The target is the addiction module antidote protein of the HigA family, from Enterobacterales.

Target sequence: MSTEKSEPTTVGEMLNEEFLIPLNISPNELAALMGTSHERIRLIIENGQRLTPEEAMLFSEIFSTDVLFWTRLQKIHDAWASK

Starting nanobody, numbered sequentially along the chain: QVQLVESGGGLAQAGGSLRLSCAASGRTSSIHIMAWFRQPPGKEREFVAAGFGSFGTTYYADSVKGRFTISRDNAKNTVYLQMNSLKPEDTAVYYCAAFARNYDGPRPVDAYWGQGTQVTVSS

Predicted structure:
């Protein structure tokens, strides 16, 4: 396992800082687009909650990422957090 | 690289209907989601409806379910919002949005927004 001294980017940070803000989409608007609650999106962004497989697939569709982009990002953070 | 033009807004009576159109031009083959948002007076912009892919999947805000229908004409690169049973709370500027693949930018998607069309529903 590679050792990383700083916390890797969370899924929530990536979502908010690299997608929502630059695309001018609010967390509320994303939640509604996904058919989920604003509270769920808030937990992902603010509390670093993990994505479900269904949520990762929707993010990949909405943001046109590689289908494994979000799951790989999540796994990297999980590996760091388990140390 | 994508331009969106909304049309079809106007004044309606409560219980009435309007049909909004959003014509997309430019690199339209990169578009994978078309959506409608609205901004009521003095409030934040909110989601209305979206169609994914060739509308294999659609989503609606709870406040419009059963009253509004999103549809598209792929040959014309146009999306429609059929608004039935209009209520005064549907009064807003309606914006069309497109999410398109971006092969050259810092992220793999761009969002494009139209200039908006006003819908006013009187009681």
């Amino acid at each position: 396992m590679s050792t990383e001294k700083s916390e890797p980017t969370t899924v929530g940070e990536m979502l908010n800082e690299e997608f929502l803000i630059p695309l001018n989409i609010s967390p509320n608007e994303l939640a509604a687009l996904m058919g989920t609650s604003h509270e769920r999106i808030r937990l992902i962004i603010e509390n670093g909650q993990r994505l479900t497989p269904e949520e990762a697939m929707l993010f990949s569709e909405i943001f046109s990422t590689d289908v494994l982009f979000w799951t790989r990002l999540q796994k990297i953070h999980d590996a760091w957090a388990s140390k | 690289q994508v331009q969106l033009v909304e049309s079809g807004g106007g004044l309606a009576q409560a219980g009435g209907s309007l049909r909004l159109s959003c014509a997309a031009s430019g690199r339209t083959s990169s578009i994978h989601i078309m959506a409608w948002f609205r901004q009521p007076p003095g409030k934040e912009r909110e989601f209305v409806a979206a169609g994914f892919g060739s509308f294999g999947t659609t989503y609606y805000a709870d406040s419009v379910k059963g009253r509004f229908t999103i549809s598209r004409d792929n040959a014309k690169n146009t999306v429609y919002l059929q608004m039935n049973s209009l209520k005064p709370e549907d009064t807003a500027v309606y914006y069309c949005a497109a999410f398109a693949r971006n092969y050259d930018g810092p992220r793999p998607v761009d969002a494009y927004w139209g200039q908006g069309t006003q819908v006013t529903v009187s009681s």

All structures and binding outcomes here are predictions from modeled interfaces, not measurements.

The first candidate, P108Y/V109M, is predicted to underperform the starting design, which serves as the reference. In that design, CDR3 residue P108 rests against target F19, S64 and T65, while its neighbor V109 meets target F19, L23 and F63. With both enlarged, the model finds no reliable pose. Crowding is plausible, but neither swap can be blamed individually, and both are dropped.

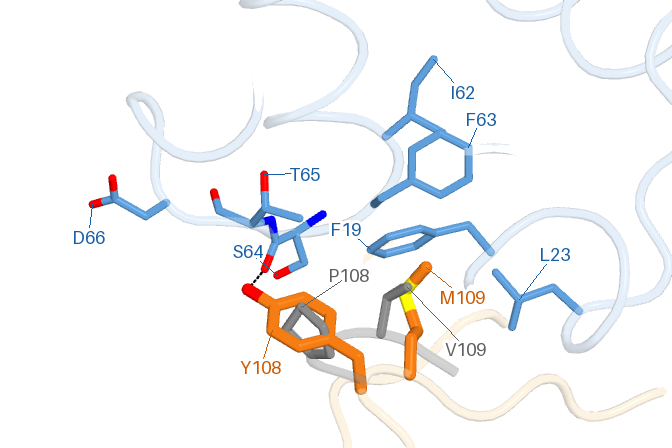
P108Y/V109M near target F19, L23, F63, S64 and T65, with old side chains in gray, new ones in orange and target residues in blue. Only one of the repeated predictions is pictured each time, with dashes for its possible hydrogen bonds; the text counts only contacts that most of the models share.

For this binder, R107F is predicted to hinder binding. The CDR3 arginine hydrogen-bonds to the backbone of target E18 and lies against target P22 and L23. Phenylalanine offers greasy surface but cannot donate that hydrogen bond, which may be why the variant's placement becomes uncertain. Arginine stays.

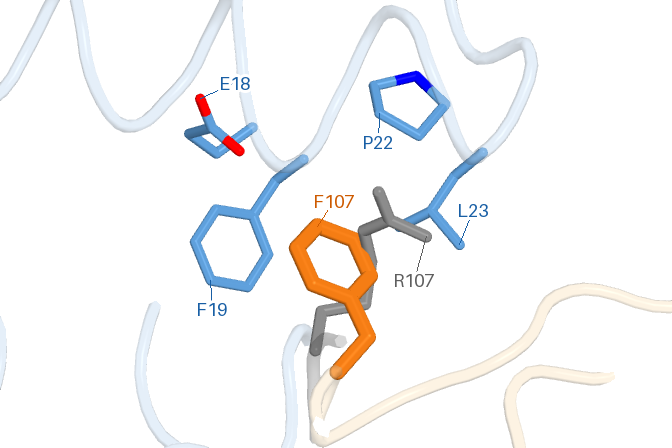
R107F beside target E18, F19, P22 and L23.

In the P108L variant, the modeled association with the target is far weaker than in the reference. Proline's fit against target F19, S64 and T65 gives way to a complex with no dependable pose. Leucine is also nonpolar, so hydrophobicity alone seems insufficient. Proline's compact ring restricts the backbone and may hold CDR3 in shape, and the reference keeps it.

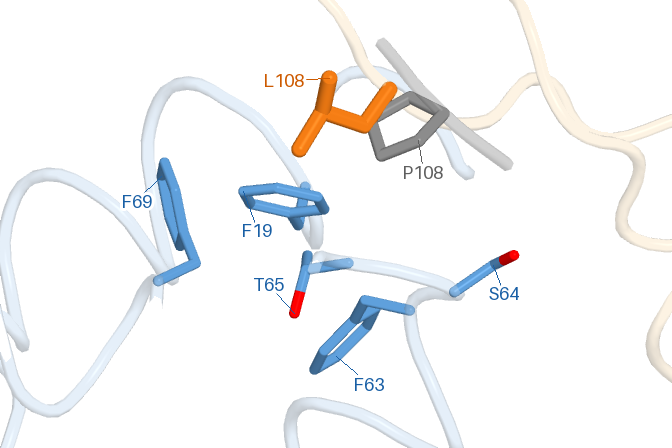
P108L with target F19, F63, S64, T65 and F69.

The F99N variant's predicted binding falls far short of the reference. F99, in CDR3, leans on target I25, and with asparagine there the binder cannot be placed with confidence. A small polar amide is probably a poor substitute for an aromatic ring beside this hydrophobic surface, so phenylalanine is retained.

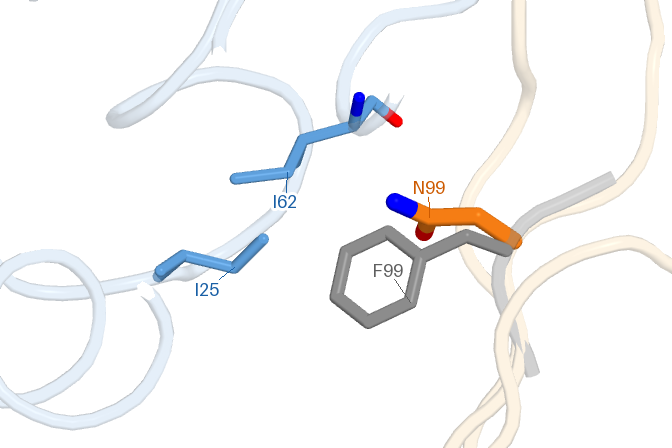
F99N near target I25 and I62, with the variant laid onto the earlier design's pose.

R101N is binding-neutral in the model. The old arginine and the new asparagine both hydrogen-bond to target S64, and the binder's H32, in CDR1, gains a hydrogen bond to the same serine. This CDR3 position apparently needs neither arginine's length nor its charge. With no gain, the reference stands.

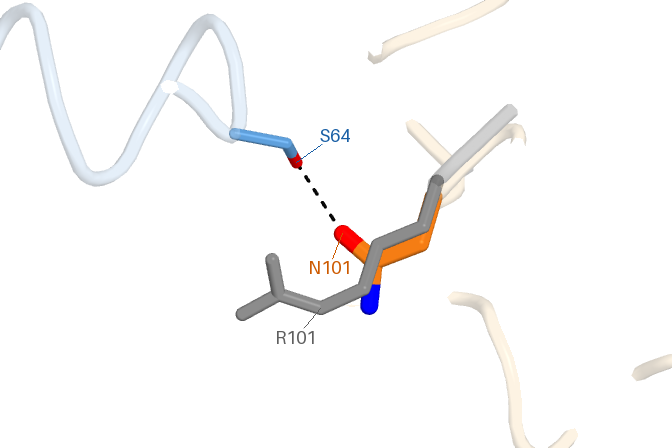
R101N next to target S64.

With V109A, the computed attachment to the target is far weaker than in the reference. Valine nestles among target F19, L23 and F63, whereas the alanine variant has no trustworthy pose. Removing valine's methyl branches probably leaves this hydrophobic patch underfilled. The single swap shows how much position 109 matters to the model, and valine stays.

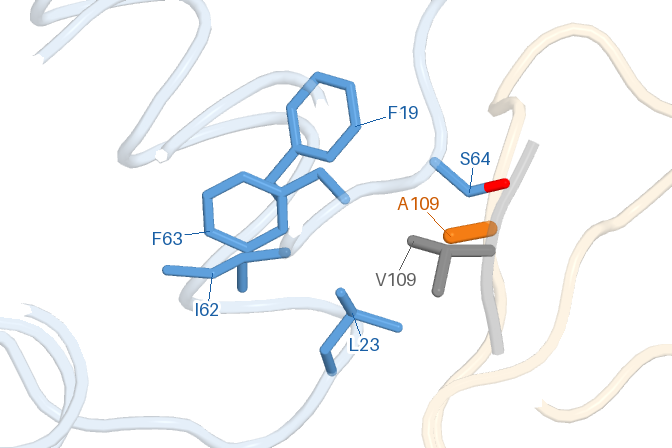
V109A amid target F19, L23, I62, F63 and S64.

The A111F variant is expected to bind less well than the reference. The small CDR3 alanine touches target L23, and replacing it with phenylalanine leaves the docking uncertain. A nonpolar side chain suits a leucine partner, but a whole ring may need more room than this site offers. The swap is discarded.

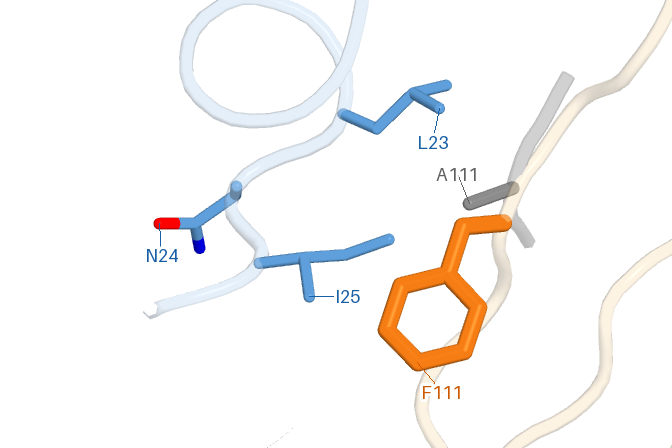
A111F alongside target L23, N24 and I25.

Together, the CDR2 swaps T57K/Y59L are predicted to help binding. T57 has no steady partner, whereas K57 forms a salt bridge with target E61. Y59 only grazes target L33 and L58, whereas L59 settles against L33. Elsewhere in the binder, H32 gains a hydrogen bond to target S64, and F52 loses contact with target I62. Both the charge pairing and the closer nonpolar fit are chemically sensible, but this candidate cannot separate their contributions. It becomes the reference.

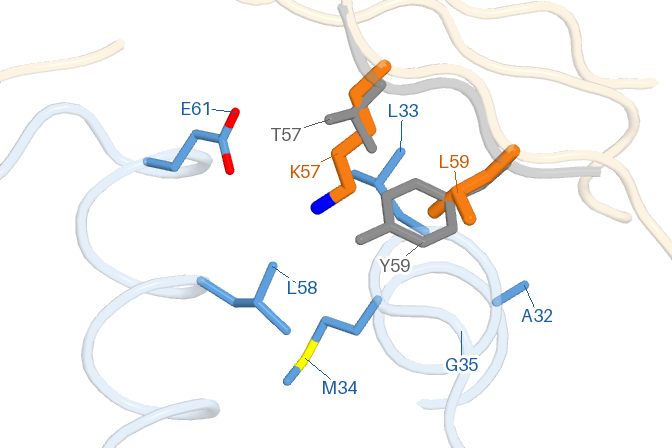
T57K/Y59L with target A32, L33, M34, G35, L58 and E61.

In the P108K/V109L variant, predicted binding is far weaker than in the new reference. The original pair covers target F19, L23, F63, S64 and T65, and the replacement yields no convincing pose. Lysine brings charge and flexibility next to an aromatic patch, while leucine changes the length and branching at 109. Either could be disruptive, although P108L has already shown that losing the proline can be costly by itself. Neither swap is kept.

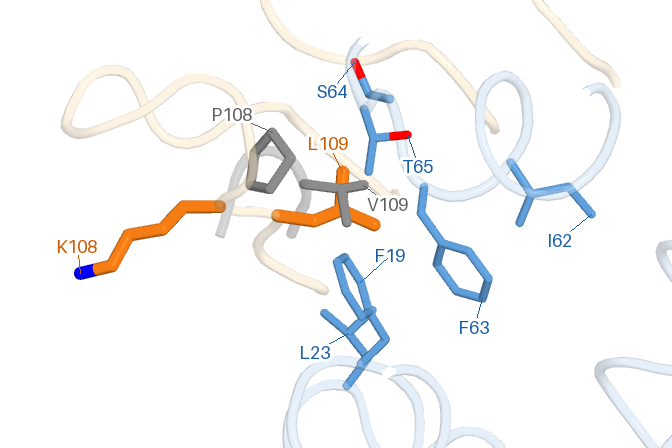
P108K/V109L near target F19, L23, F63, S64 and T65.

The L59M variant outperforms the reference in modeled binding. Leucine sits against target L33, while methionine only brushes target A32, L33, M34 and G35. Meanwhile, the binder's framework residue W113 gains contact with target I25. A flexible, unbranched side chain may let the binder settle differently, though the light contacts at 59 do not themselves explain the gain. M59 is carried forward along with K57.

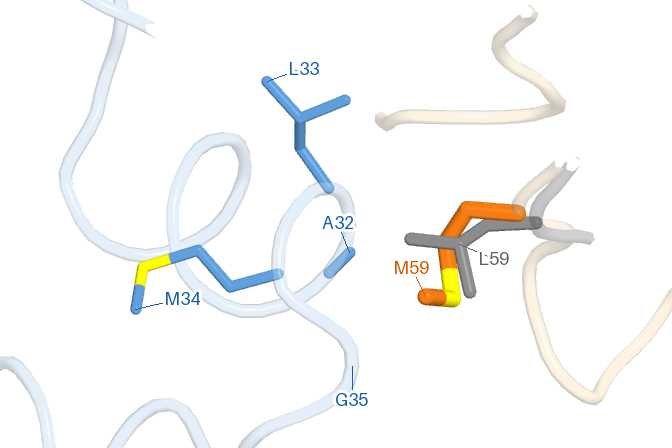
L59M beside target A32, L33, M34 and G35.

F52V is predicted to hinder binding. In the reference, this CDR2 phenylalanine reaches target L33 and E61. Valine keeps only the E61 contact, and the binder's F99 also loses a contact it has by now formed with target L33. The large ring probably helps cover that leucine directly and may support the neighboring contacts too. F52 remains.

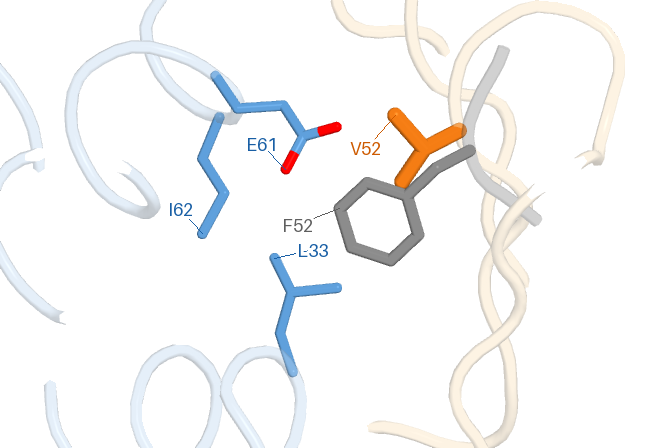
F52V with target L33, E61 and I62.

In the A111V variant, the modeled hold on the target is stronger than in the reference. Valine contacts target L23, as alanine does, while the binder's F99 loses target I25 and its V109 loses target L23. A gain is not obvious from those contacts alone. Taken with A111F, however, it suggests that the site has room for a modestly larger nonpolar side chain but not for a bulky ring. V111 joins the reference.

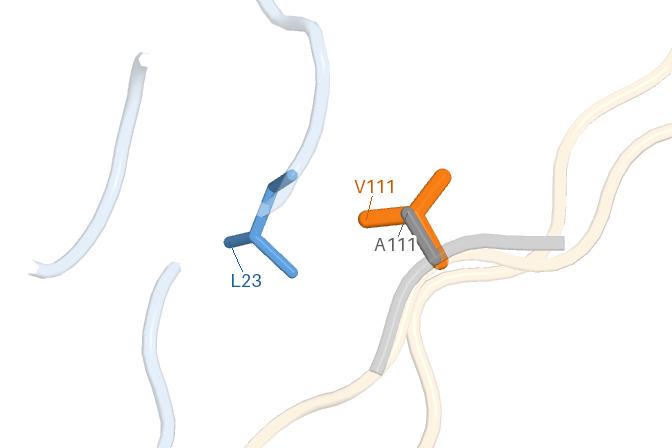
A111V against target L23.

The D110L variant's predicted binding parallels the reference. Aspartate and leucine alike only skim target L23, although the binder's V109 regains its contact with that residue. Trading a charge for a greasy side chain probably achieves little because this CDR3 position is so lightly engaged. D110 is left in place.

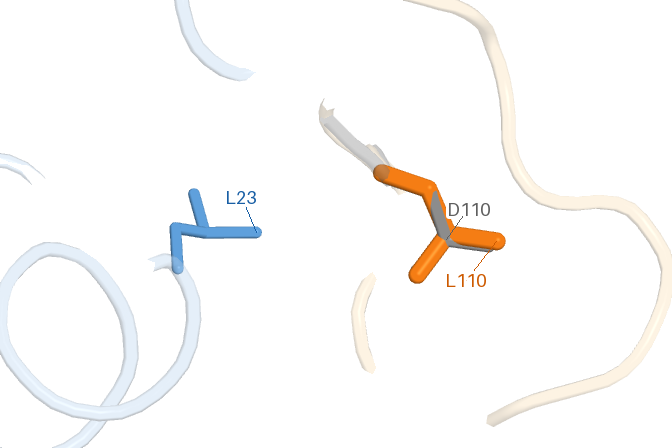
D110L near target L23.

R101T also makes no appreciable difference to computed binding. In the current reference, R101 has only a glancing contact with target S64, while threonine both sits against that serine and hydrogen-bonds to it. As with R101N, the position seems tolerant of a smaller polar residue, and an added hydrogen bond need not improve the whole interface. The reference is unchanged.

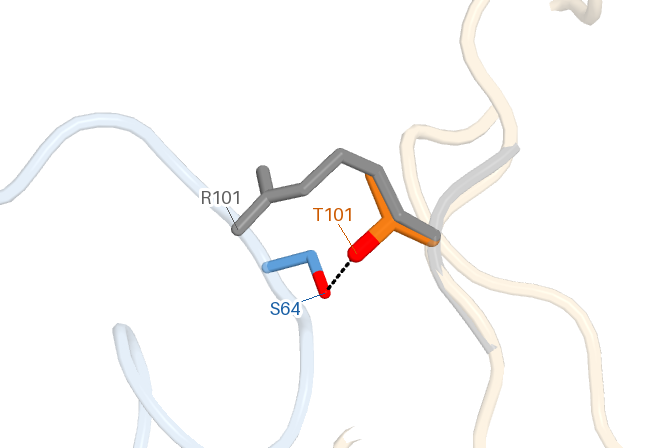
R101T beside target S64.

With R107Y/V109I, the predicted interaction is weaker than in the reference. R107 hydrogen-bonds to the backbone of target E18 and lies along target F19, P22 and L23, whereas tyrosine makes only faint contact with E18. At 109, valine's contacts with target F19 and F63 give way to isoleucine's with L23, F63 and S64. Between them, the binder's P108 loses target S64 and T65, suggesting that the loop has shifted. The result agrees with R107F, but isoleucine's share is unknown. Both swaps are dropped.

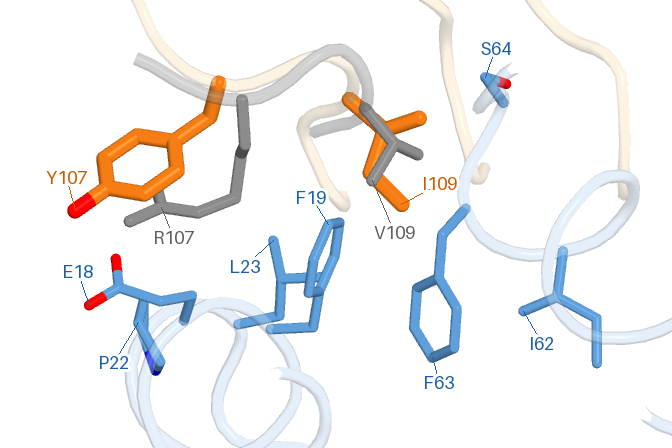
R107Y/V109I with target E18, F19, P22, L23, F63 and S64.

The K57G variant roughly matches the reference in predicted binding. Glycine gives up the salt bridge to target E61 and makes no lasting contact, and the binder's R107 loses touch with target F19. The salt bridge therefore appears dispensable, perhaps because water competes well for these charged groups. This hints that position 59 supplied the earlier T57K/Y59L gain, although Y59L is not tested alone. K57 stays, since glycine offers no improvement.

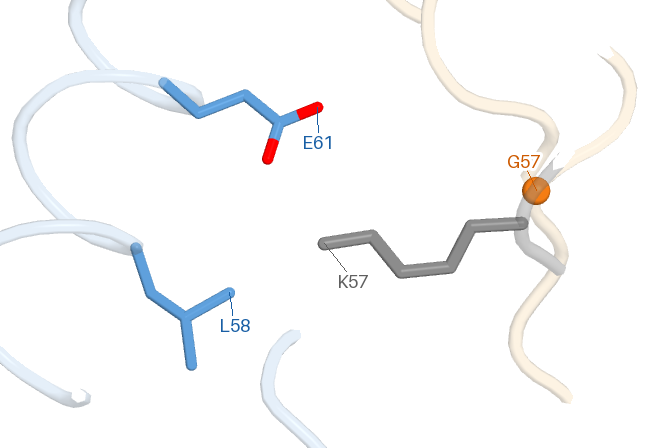
K57G near target L58 and E61.

For this binder, M59L/V109T is expected to hinder binding. Methionine, which in the current reference lies against target L33 and G35, gives way to a leucine that meets only L33. Threonine at 109 keeps target F63 but loses F19, while the binder's F99 regains target I25. Threonine resembles valine in shape but puts a hydroxyl into a nonpolar patch. That may be unfavorable, yet the other swap undoes an earlier gain, so the loss cannot be assigned to threonine. Neither is adopted.

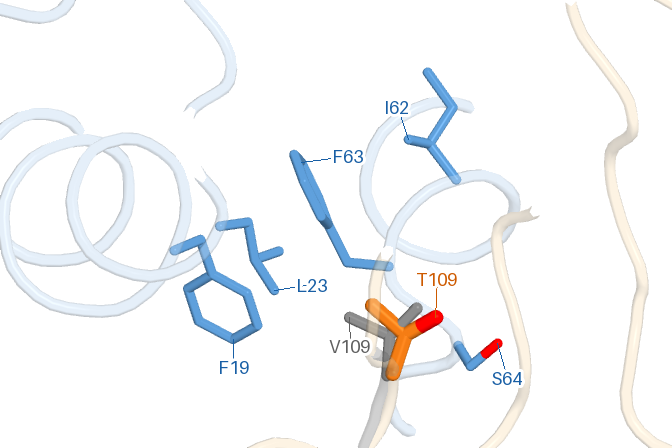
The V109T swap among target F19, L23, I62, F63 and S64.

In the P108D/V111T variant, modeled binding is far weaker than in the reference. Proline's contacts with target F19, S64 and T65 shrink to aspartate's slight touch on S64. Threonine at 111 keeps valine's contact with target L23 and adds a hydrogen bond to its backbone. The lost contacts and the earlier P108L result make position 108 the likelier cause, though the swaps are not separated here. The reference is retained.

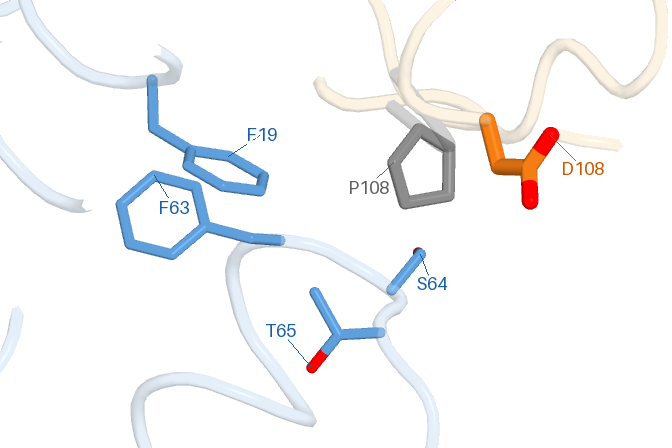
The P108D swap beside target F19, F63, S64 and T65.

The best design overall is T57K/Y59M/A111V relative to the start. It has a confidently modeled interface and is predicted to bind far better than the starting nanobody.

Final sequence: QVQLVESGGGLAQAGGSLRLSCAASGRTSSIHIMAWFRQPPGKEREFVAAGFGSFGKTMYADSVKGRFTISRDNAKNTVYLQMNSLKPEDTAVYYCAAFARNYDGPRPVDVYWGQGTQVTVSS

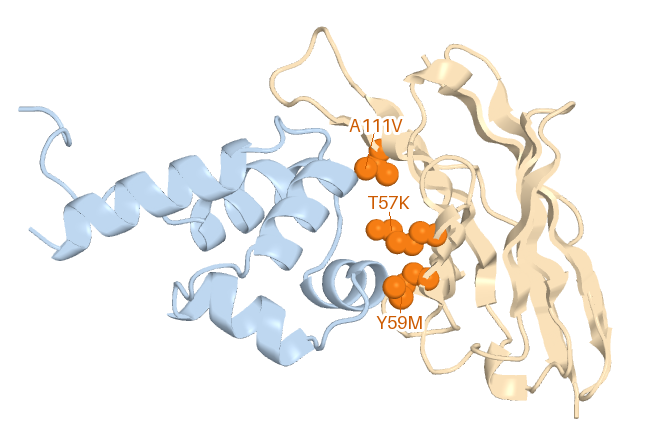
The whole final complex, with the target in pale blue, the binder in pale orange and the side chains that differ from the start as orange spheres.

Against this target, the predictions favor a closely fitted CDR3 over the hydrophobic patch formed by target F19, L23 and F63. The binder does best with arginine at 107 to reach the backbone of target E18, proline at 108, and compact nonpolar valines at 109 and 111. Around target L33, the predictions favor aromatic rings at binder positions 52 and 99 and a flexible methionine at 59.

The final model also includes binder contacts that no swap tests. H32 hydrogen-bonds to target S64 and the backbone of E61 and I62, and I33 touches I62. From the framework, R45 forms a salt bridge with target E29 and a hydrogen bond to the backbone of N24, while F37 meets target E29, F47 meets A32 and L33, and W113 meets I25.

Binder positions 57, 101 and 110 appear tolerant of the changes tried. The predictions argue against replacing P108, putting an aromatic ring at 107 or 111, or shrinking the side chains at 52, 99 or 109. Overall, they favor nonpolar side chains sized to their sites over extra bulk or additional polar contacts.